The target was a DUF1651 domain-containing protein from an unclassified Synechococcus.

Target sequence: MQDRSDLTTDRSLHQRGGEGWLVNGAQELVVQFRPFGAAPQSQWVELRTFRWVRPHLPVPQSQRRMPRSSAVDAWQHMLNLGWRRCAAPVR

Starting nanobody, numbered sequentially rather than by an antibody scheme: QVQLQESGGGLVQAGGSLRLSCAASGTISSIANAGWYRQAPGKERELVASILSTGKTNYADSVKGRFTISRDNAKNTVYLQMNSLKPEDTAVYYCAVLELYRDGGLVLGLYWGQGTQVTVSS

Computed backbone of the complex, before any changes:
Amino acid sequence: MQDRSDLTTDRSLHQRGGEGWLVNGAQELVVQFRPFGAAPQSQWVELRTFRWVRPHLPVPQSQRRMPRSSAVDAWQHMLNLGWRRCAAPVR
Amino acid sequence: QVQLQESGGGLVQAGGSLRLSCAASGTISSIANAGWYRQAPGKERELVASILSTGKTNYADSVKGRFTISRDNAKNTVYLQMNSLKPEDTAVYYCAVLELYRDGGLVLGLYWGQGTQVTVSS
């Protein structure tokens, strides 16, 4: 839930994709898309990839960074390939 | 470095057929997770067809029964056979590939072609 601050860039990124978690159970993977950088309107997104084999916790595998527009395209393409949004698998 | 090249577009009469190809080059080991997208002028890009590593396919409602996605792993190529073409199918068609593994390592590579024009005249 967005707090009362006016961080409209975060809301826009969330609405178009490119922030959050995508899971593919058949591939045993979950990927976190998170903005990174010092500014609230970051132009970069970090993709953190975890191997996820139930009942175990996800295990970090790799990370990469890409421009925000590339991350939105990646997110949308992954959804079209059967990846789904999910809650963070670990707290 | 992986590159995707679409081909097979062109001008065709309504009711005709075209076969699009998307050839991957470089170190990509598999094109198992691929899709074809299209974008008409002034419209958003939309999914046309996808094929998963399992072989499962998915199609947009507007093309079901007319279009078939397939792949040839030996040629590292994905195809879109388009039959019974309609003027509404006019668009630039793009190939997209998700590469999960290369040489046993997880790479999560996301690749797009530059597009091929399909024009269907009435």

All structures and effects on binding described here were computed, not measured.

The first trial changed Gly105 to Arg in the binder's CDR3 and was predicted to strengthen binding. The starting nanobody could not be placed reliably on the target, whereas this variant could, although Arg105 made no lasting contact. Replacing a flexible glycine may have restricted the loop to more useful shapes. The variant became the incumbent, the best design so far and the basis for the next trial.

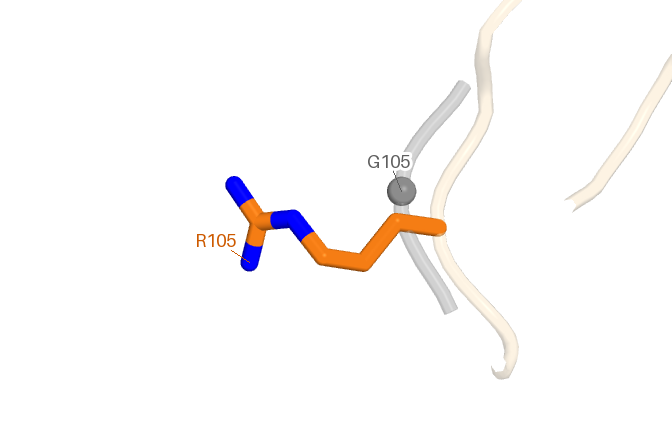
Gly105 to Arg, with no target residue near enough to draw; close-ups show the old side chain in gray, the new in orange and target residues in blue. Each close-up shows one of several predicted models, with close polar atoms joined by dashes; the description keeps to bonds found in a majority of the models.

Changing Leu98 to Val in CDR3 gave a predicted loss. Leu98 had rested against the target's Leu81 and Trp83, and with valine the binding mode became uncertain. Valine is also hydrophobic but is one carbon shorter, so it may have fallen short of this nonpolar patch. Leucine stayed.

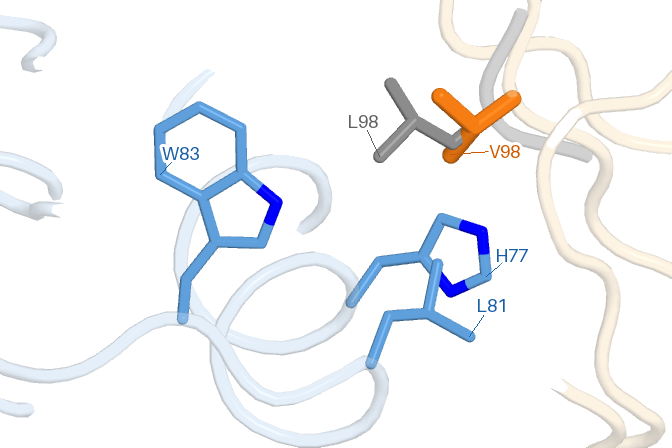
Leu98 to Val, laid onto the earlier design's pose, with target His77, Leu81 and Trp83.

The next trial combined Leu98 to Gln with Tyr101 to His, both in CDR3, and the predicted effect was strongly negative. No dependable complex emerged. Glutamine put a polar amide where leucine had met target Leu81 and Trp83, while the shorter histidine may have been unable to reproduce Tyr101's hydrogen bond to target Arg51. Either could have caused the loss, and neither was kept.

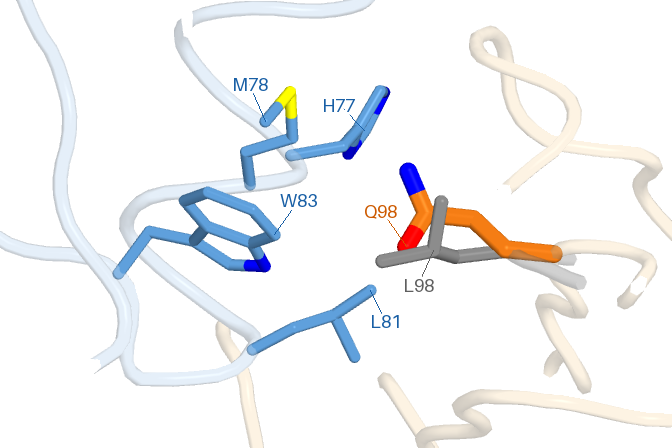
Leu98 to Gln, with target His77, Met78, Leu81 and Trp83.

With Leu106 to Glu and Leu110 to Ile in CDR3, the modelled interaction got weaker. In the incumbent, Leu106 lay against target Leu29, Thr49 and Gln61, and Leu110 against target Ala74 and Met78. The variant had no clear placement and was dropped. Partly burying a charge at position 106 was a plausible cost, but it could not be separated from the altered branching at 110.

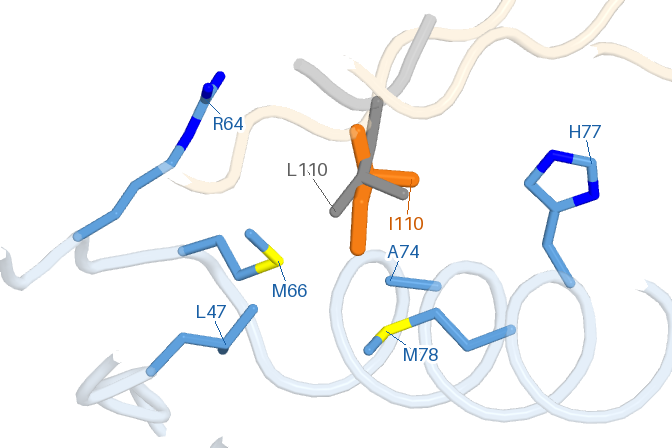
Leu110 to Ile, with target Leu47, Arg64, Met66, Ala74, His77 and Met78.

Binder Leu106 to Lys, made alone, was predicted to weaken binding and was discarded. The binder's position again became uncertain. Both charges had now appeared at 106 in losing variants, which suggested that the surface formed by target Leu29, Thr49 and Gln61 preferred a nonpolar partner.

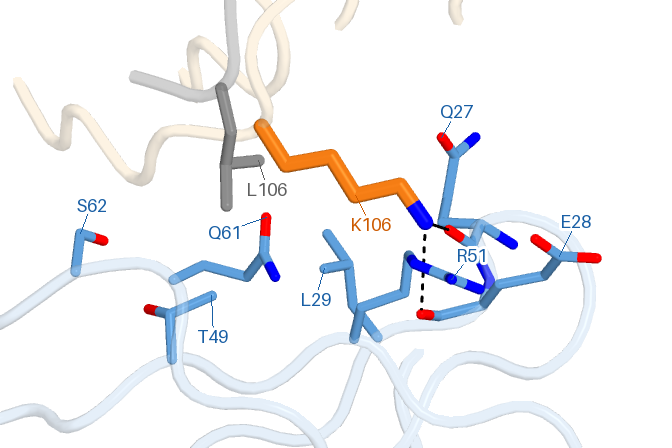
Leu106 to Lys, with target residues including Leu29, Thr49 and Gln61.

Changing Leu108 to Gly in CDR3 brought a large predicted loss. Leu108 had contacted target Val31 and made a backbone hydrogen bond to target Arg64, and without it no convincing complex formed. Glycine removes the side chain and loosens the backbone, so both interactions may have suffered. The incumbent stood.

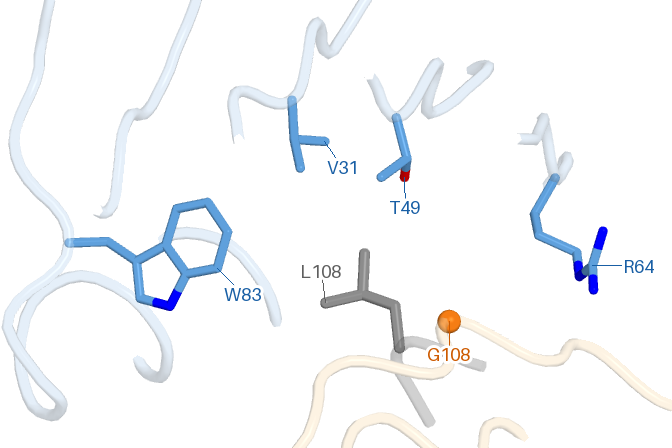
Leu108 to Gly, with target Val31, Thr49, Arg64 and Trp83.

In CDR2, Leu52 to Glu was predicted to be harmless but no better. Leu52 had touched target Leu81, whereas Glu52 met target His77, with the binder sitting differently. Because the arrangement shifted, the tie did not show that glutamate suited leucine's original surroundings. The change was not adopted.

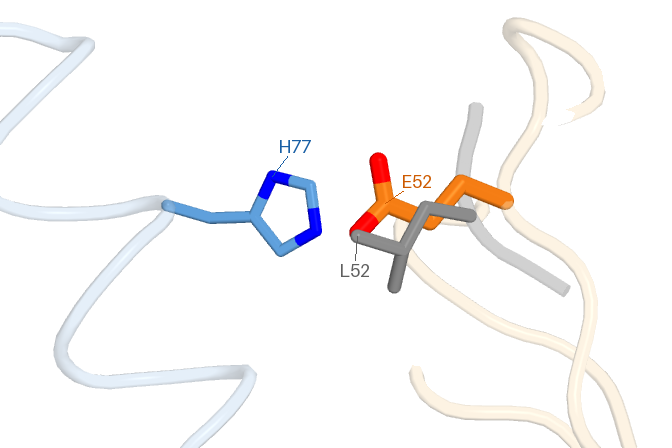
Leu52 to Glu, with the old binder laid onto the new pose and target His77 drawn.

Asn33 to Asp in CDR1, together with Leu110 to Val in CDR3, produced a large predicted gain. Asp33 lay against target Leu81 as asparagine had, and the smaller Val110 kept target Ala74 but no longer reached Met78. Binder Ser50 also lost a hydrogen bond to the backbone of target Asn80, and binder Leu98 lost contact with target Trp83. These contacts did not explain the gain, and neither change could be credited alone. Both entered the incumbent.

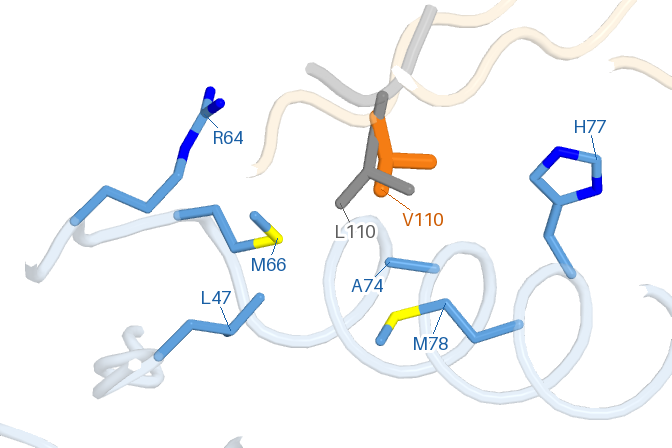
Leu110 to Val, with target Leu47, Arg64, Met66, Ala74, His77 and Met78.

Gly109 to Ser in CDR3 was predicted to be very harmful. Both residues only grazed target Arg64, so the contacts offered no explanation. Glycine can adopt backbone angles that are costly for other residues, and the loop may have needed that freedom here. Gly109 was retained.

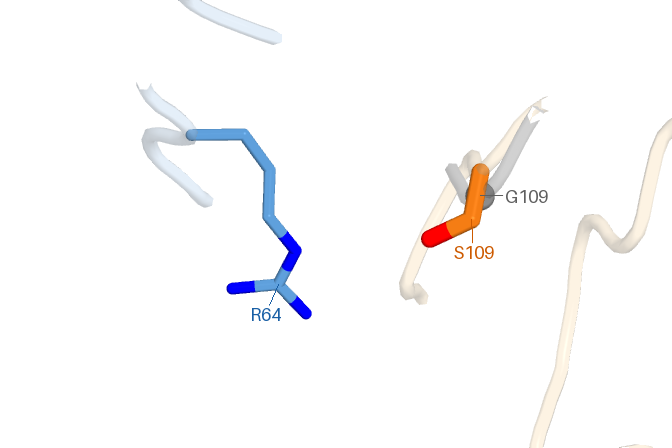
Gly109 to Ser, with target Arg64.

When Gly35 to Ile in CDR1 was paired with Leu100 to Arg in CDR3, the modelled interaction got much weaker. Gly35 had just brushed target His77, and Leu100 had leaned on target Gln27. The variant found no reliable position and was set aside. Isoleucine may have crowded a tight space, or arginine may have been a poor substitute for leucine's nonpolar surface.

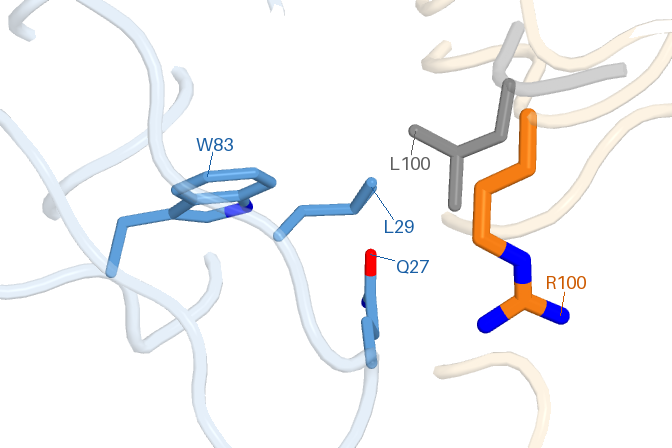
Leu100 to Arg, with target Gln27, Leu29 and Trp83.

The following trial changed both Leu100 and Leu106 to Ile in the binder, and the predicted effect was positive. Ile100 still met target Gln27, and Ile106 still met target Leu29, Thr49 and Gln61, while binder Leu98 regained target Trp83. Isoleucine matches leucine in size and nonpolar character but branches nearer the backbone, which may have steadied the loop. The pair was carried forward, its separate contributions unknown.

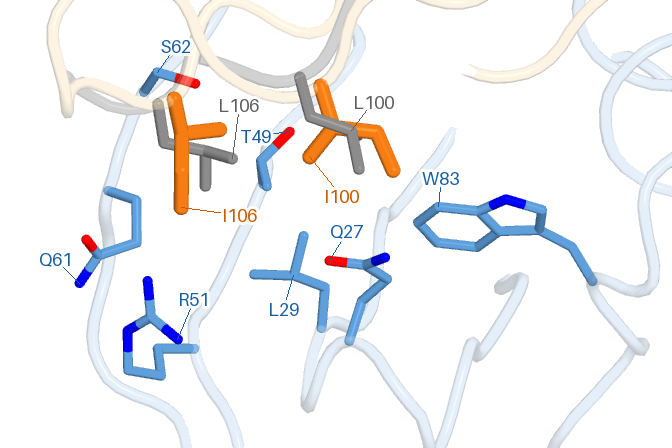
Leu106 to Ile and Leu100 to Ile, with target residues including Gln27, Leu29, Thr49, Gln61 and Trp83.

Tyr101 to Trp with Leu108 to Ile, both in CDR3, was predicted to weaken binding greatly. Trp101 lost tyrosine's hydrogen bond to target Arg51 and found no consistent partner. Ile108 kept the contacts that leucine by then made with target Val31, Met78, Trp83 and Arg64, and added Thr49, while binder Val110 gained target His77. The lost hydrogen bond or the new branching at 108 may have outweighed this extra packing. Neither change was kept.

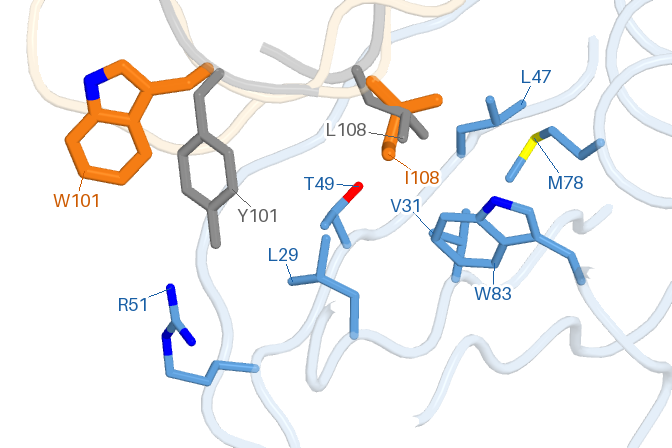
Leu108 to Ile and Tyr101 to Trp, with target residues including Val31, Thr49, Arg51, Met78 and Trp83.

Ile31 to Asp in CDR1 left predicted binding essentially unchanged. Neither residue engaged the target consistently, which probably explained why so different a side chain was tolerated. Binder Leu108 picked up a contact with target Leu47 without evident benefit, and the incumbent remained.

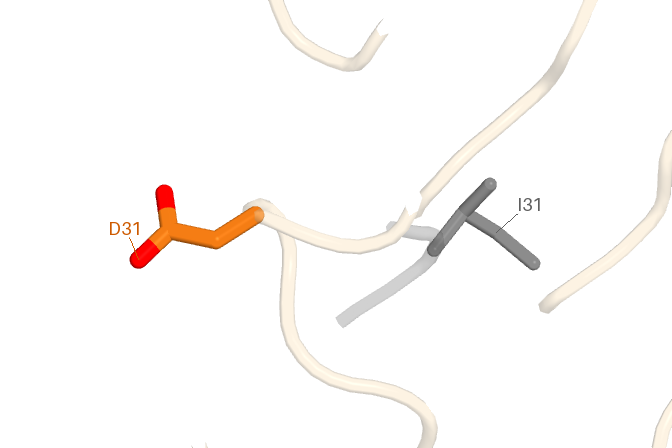
Ile31 to Asp, with the old binder laid onto the new pose and no target residue near enough to draw.

Combining Ala96 to Val and Val107 to Ile in CDR3 resulted in a predicted loss. Position 96 stayed against target His77, and the faint contact at 107 moved from target Arg64 to Ser62. The added bulk bought no substantial new contact and may have crowded His77, though the cause was unresolved. Both changes were discarded.

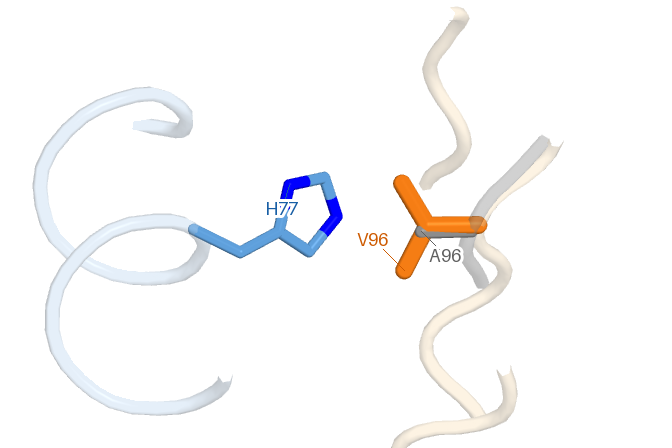
Ala96 to Val, with the old binder laid onto the new pose and target His77 drawn.

For Asp33 to Asn in CDR1 with Leu52 to Tyr in CDR2, the predicted effect was strongly negative. Both incumbent residues had rested on target Leu81, and the variant could not be placed with confidence. Undoing Asp33 may have surrendered some of the earlier gain, or tyrosine's ring may have been too large beside Leu81. The incumbent was retained.

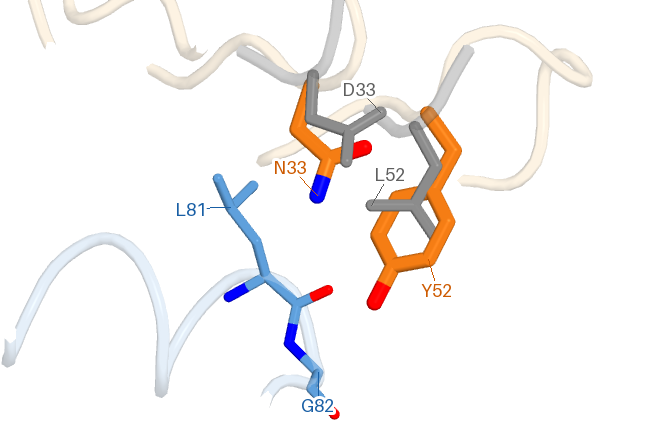
Leu52 to Tyr and Asp33 to Asn, laid onto the earlier design's pose, with target Leu81 and Gly82.

Ala32 to Ser in CDR1 was predicted to be helpful. Neither residue held a contact with the target, but binder Ala96 gained a backbone hydrogen bond to target His77. The benefit therefore appeared indirect, perhaps arising from the new hydroxyl adjusting how the loops sat together. Ser32 joined the incumbent.

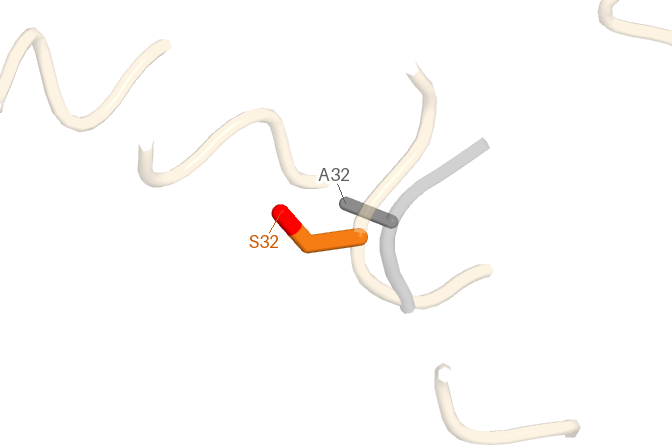
Ala32 to Ser, with no target residue near enough to draw.

Gly35 to Asp in CDR1 with Leu98 to Phe in CDR3 made the modelled interaction much weaker. No trustworthy arrangement remained. Aspartate added bulk and charge where glycine had skimmed target His77, and phenylalanine may have overfilled leucine's place against target Leu81 and Trp83. Their effects could not be separated, and both were dropped.

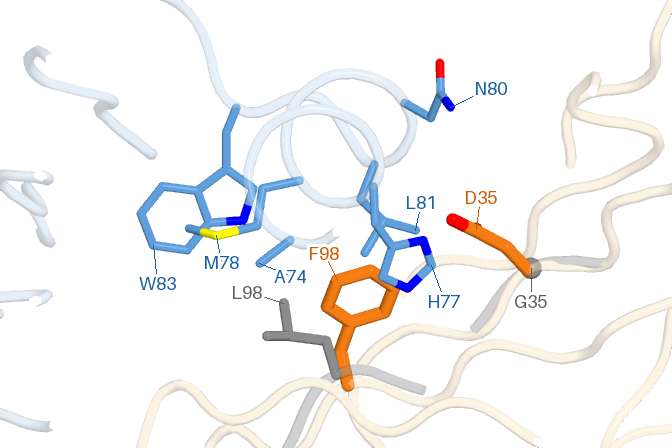
Leu98 to Phe and Gly35 to Asp, laid onto the earlier design's pose, with target residues including His77, Leu81 and Trp83.

Changing Asp103 to Gly in CDR3 had a neutral predicted effect. Neither residue had a persistent partner on the target, so the acidic side chain seemed dispensable. With nothing gained, Asp103 stayed.

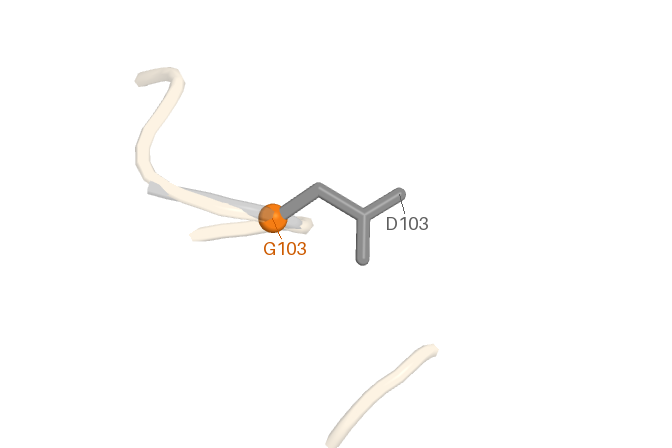
Asp103 to Gly, with no target residue near enough to draw.

The best design overall carried Ala32 to Ser, Asn33 to Asp, Leu100 to Ile, Gly105 to Arg, Leu106 to Ile and Leu110 to Val. It showed a large predicted gain over the start and had a confidently modelled interface.

Final sequence: QVQLQESGGGLVQAGGSLRLSCAASGTISSISDAGWYRQAPGKERELVASILSTGKTNYADSVKGRFTISRDNAKNTVYLQMNSLKPEDTAVYYCAVLEIYRDGRIVLGVYWGQGTQVTVSS

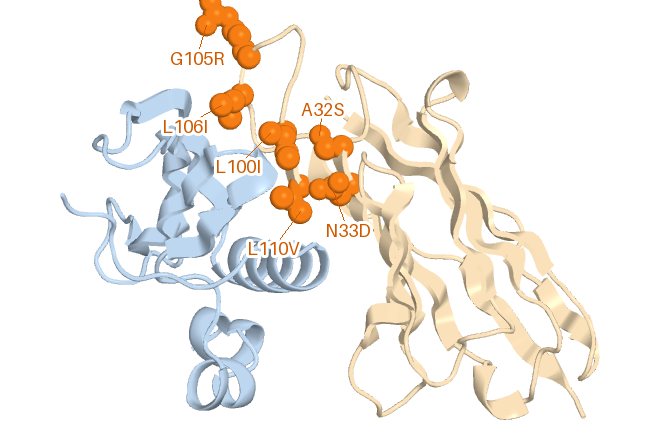
The whole final complex, with the target pale blue, the binder pale orange and side chains that differ from the start as orange spheres.

Against this target, the predictions favored a CDR3 rich in aliphatic side chains: Leu98 on target Leu81 and Trp83, Ile100 on Gln27, Ile106 on Thr49 and Gln61, Leu108 on Val31, Met78 and Trp83, and Val110 on Ala74. Binder Tyr101 supplied a hydrogen bond to target Arg51, and binder residues 106 to 108 made backbone hydrogen bonds to the target strand at Ser62 and Arg64. On the target's helical surface, Leu81 met binder Asp33 and Leu52, and His77 met binder Ala96. The framework contributed too, though it was never varied: Tyr37 hydrogen-bonded to target His77 and Asn80, Arg45 formed a salt bridge with Asp73, Leu47 lay against Asn80, and Trp112 against Asp73 and His77.

The predictions also favored binder Ser32 and Arg105, neither in lasting contact with the target, and glycine at 109. They argued against shortening Leu98, removing the side chain at 108 or placing a charge at 106. Less certainly, because the changes came in pairs, they disfavored replacing Tyr101, putting a polar or aromatic residue at 98, and adding bulk at 35 or 96 beside target His77.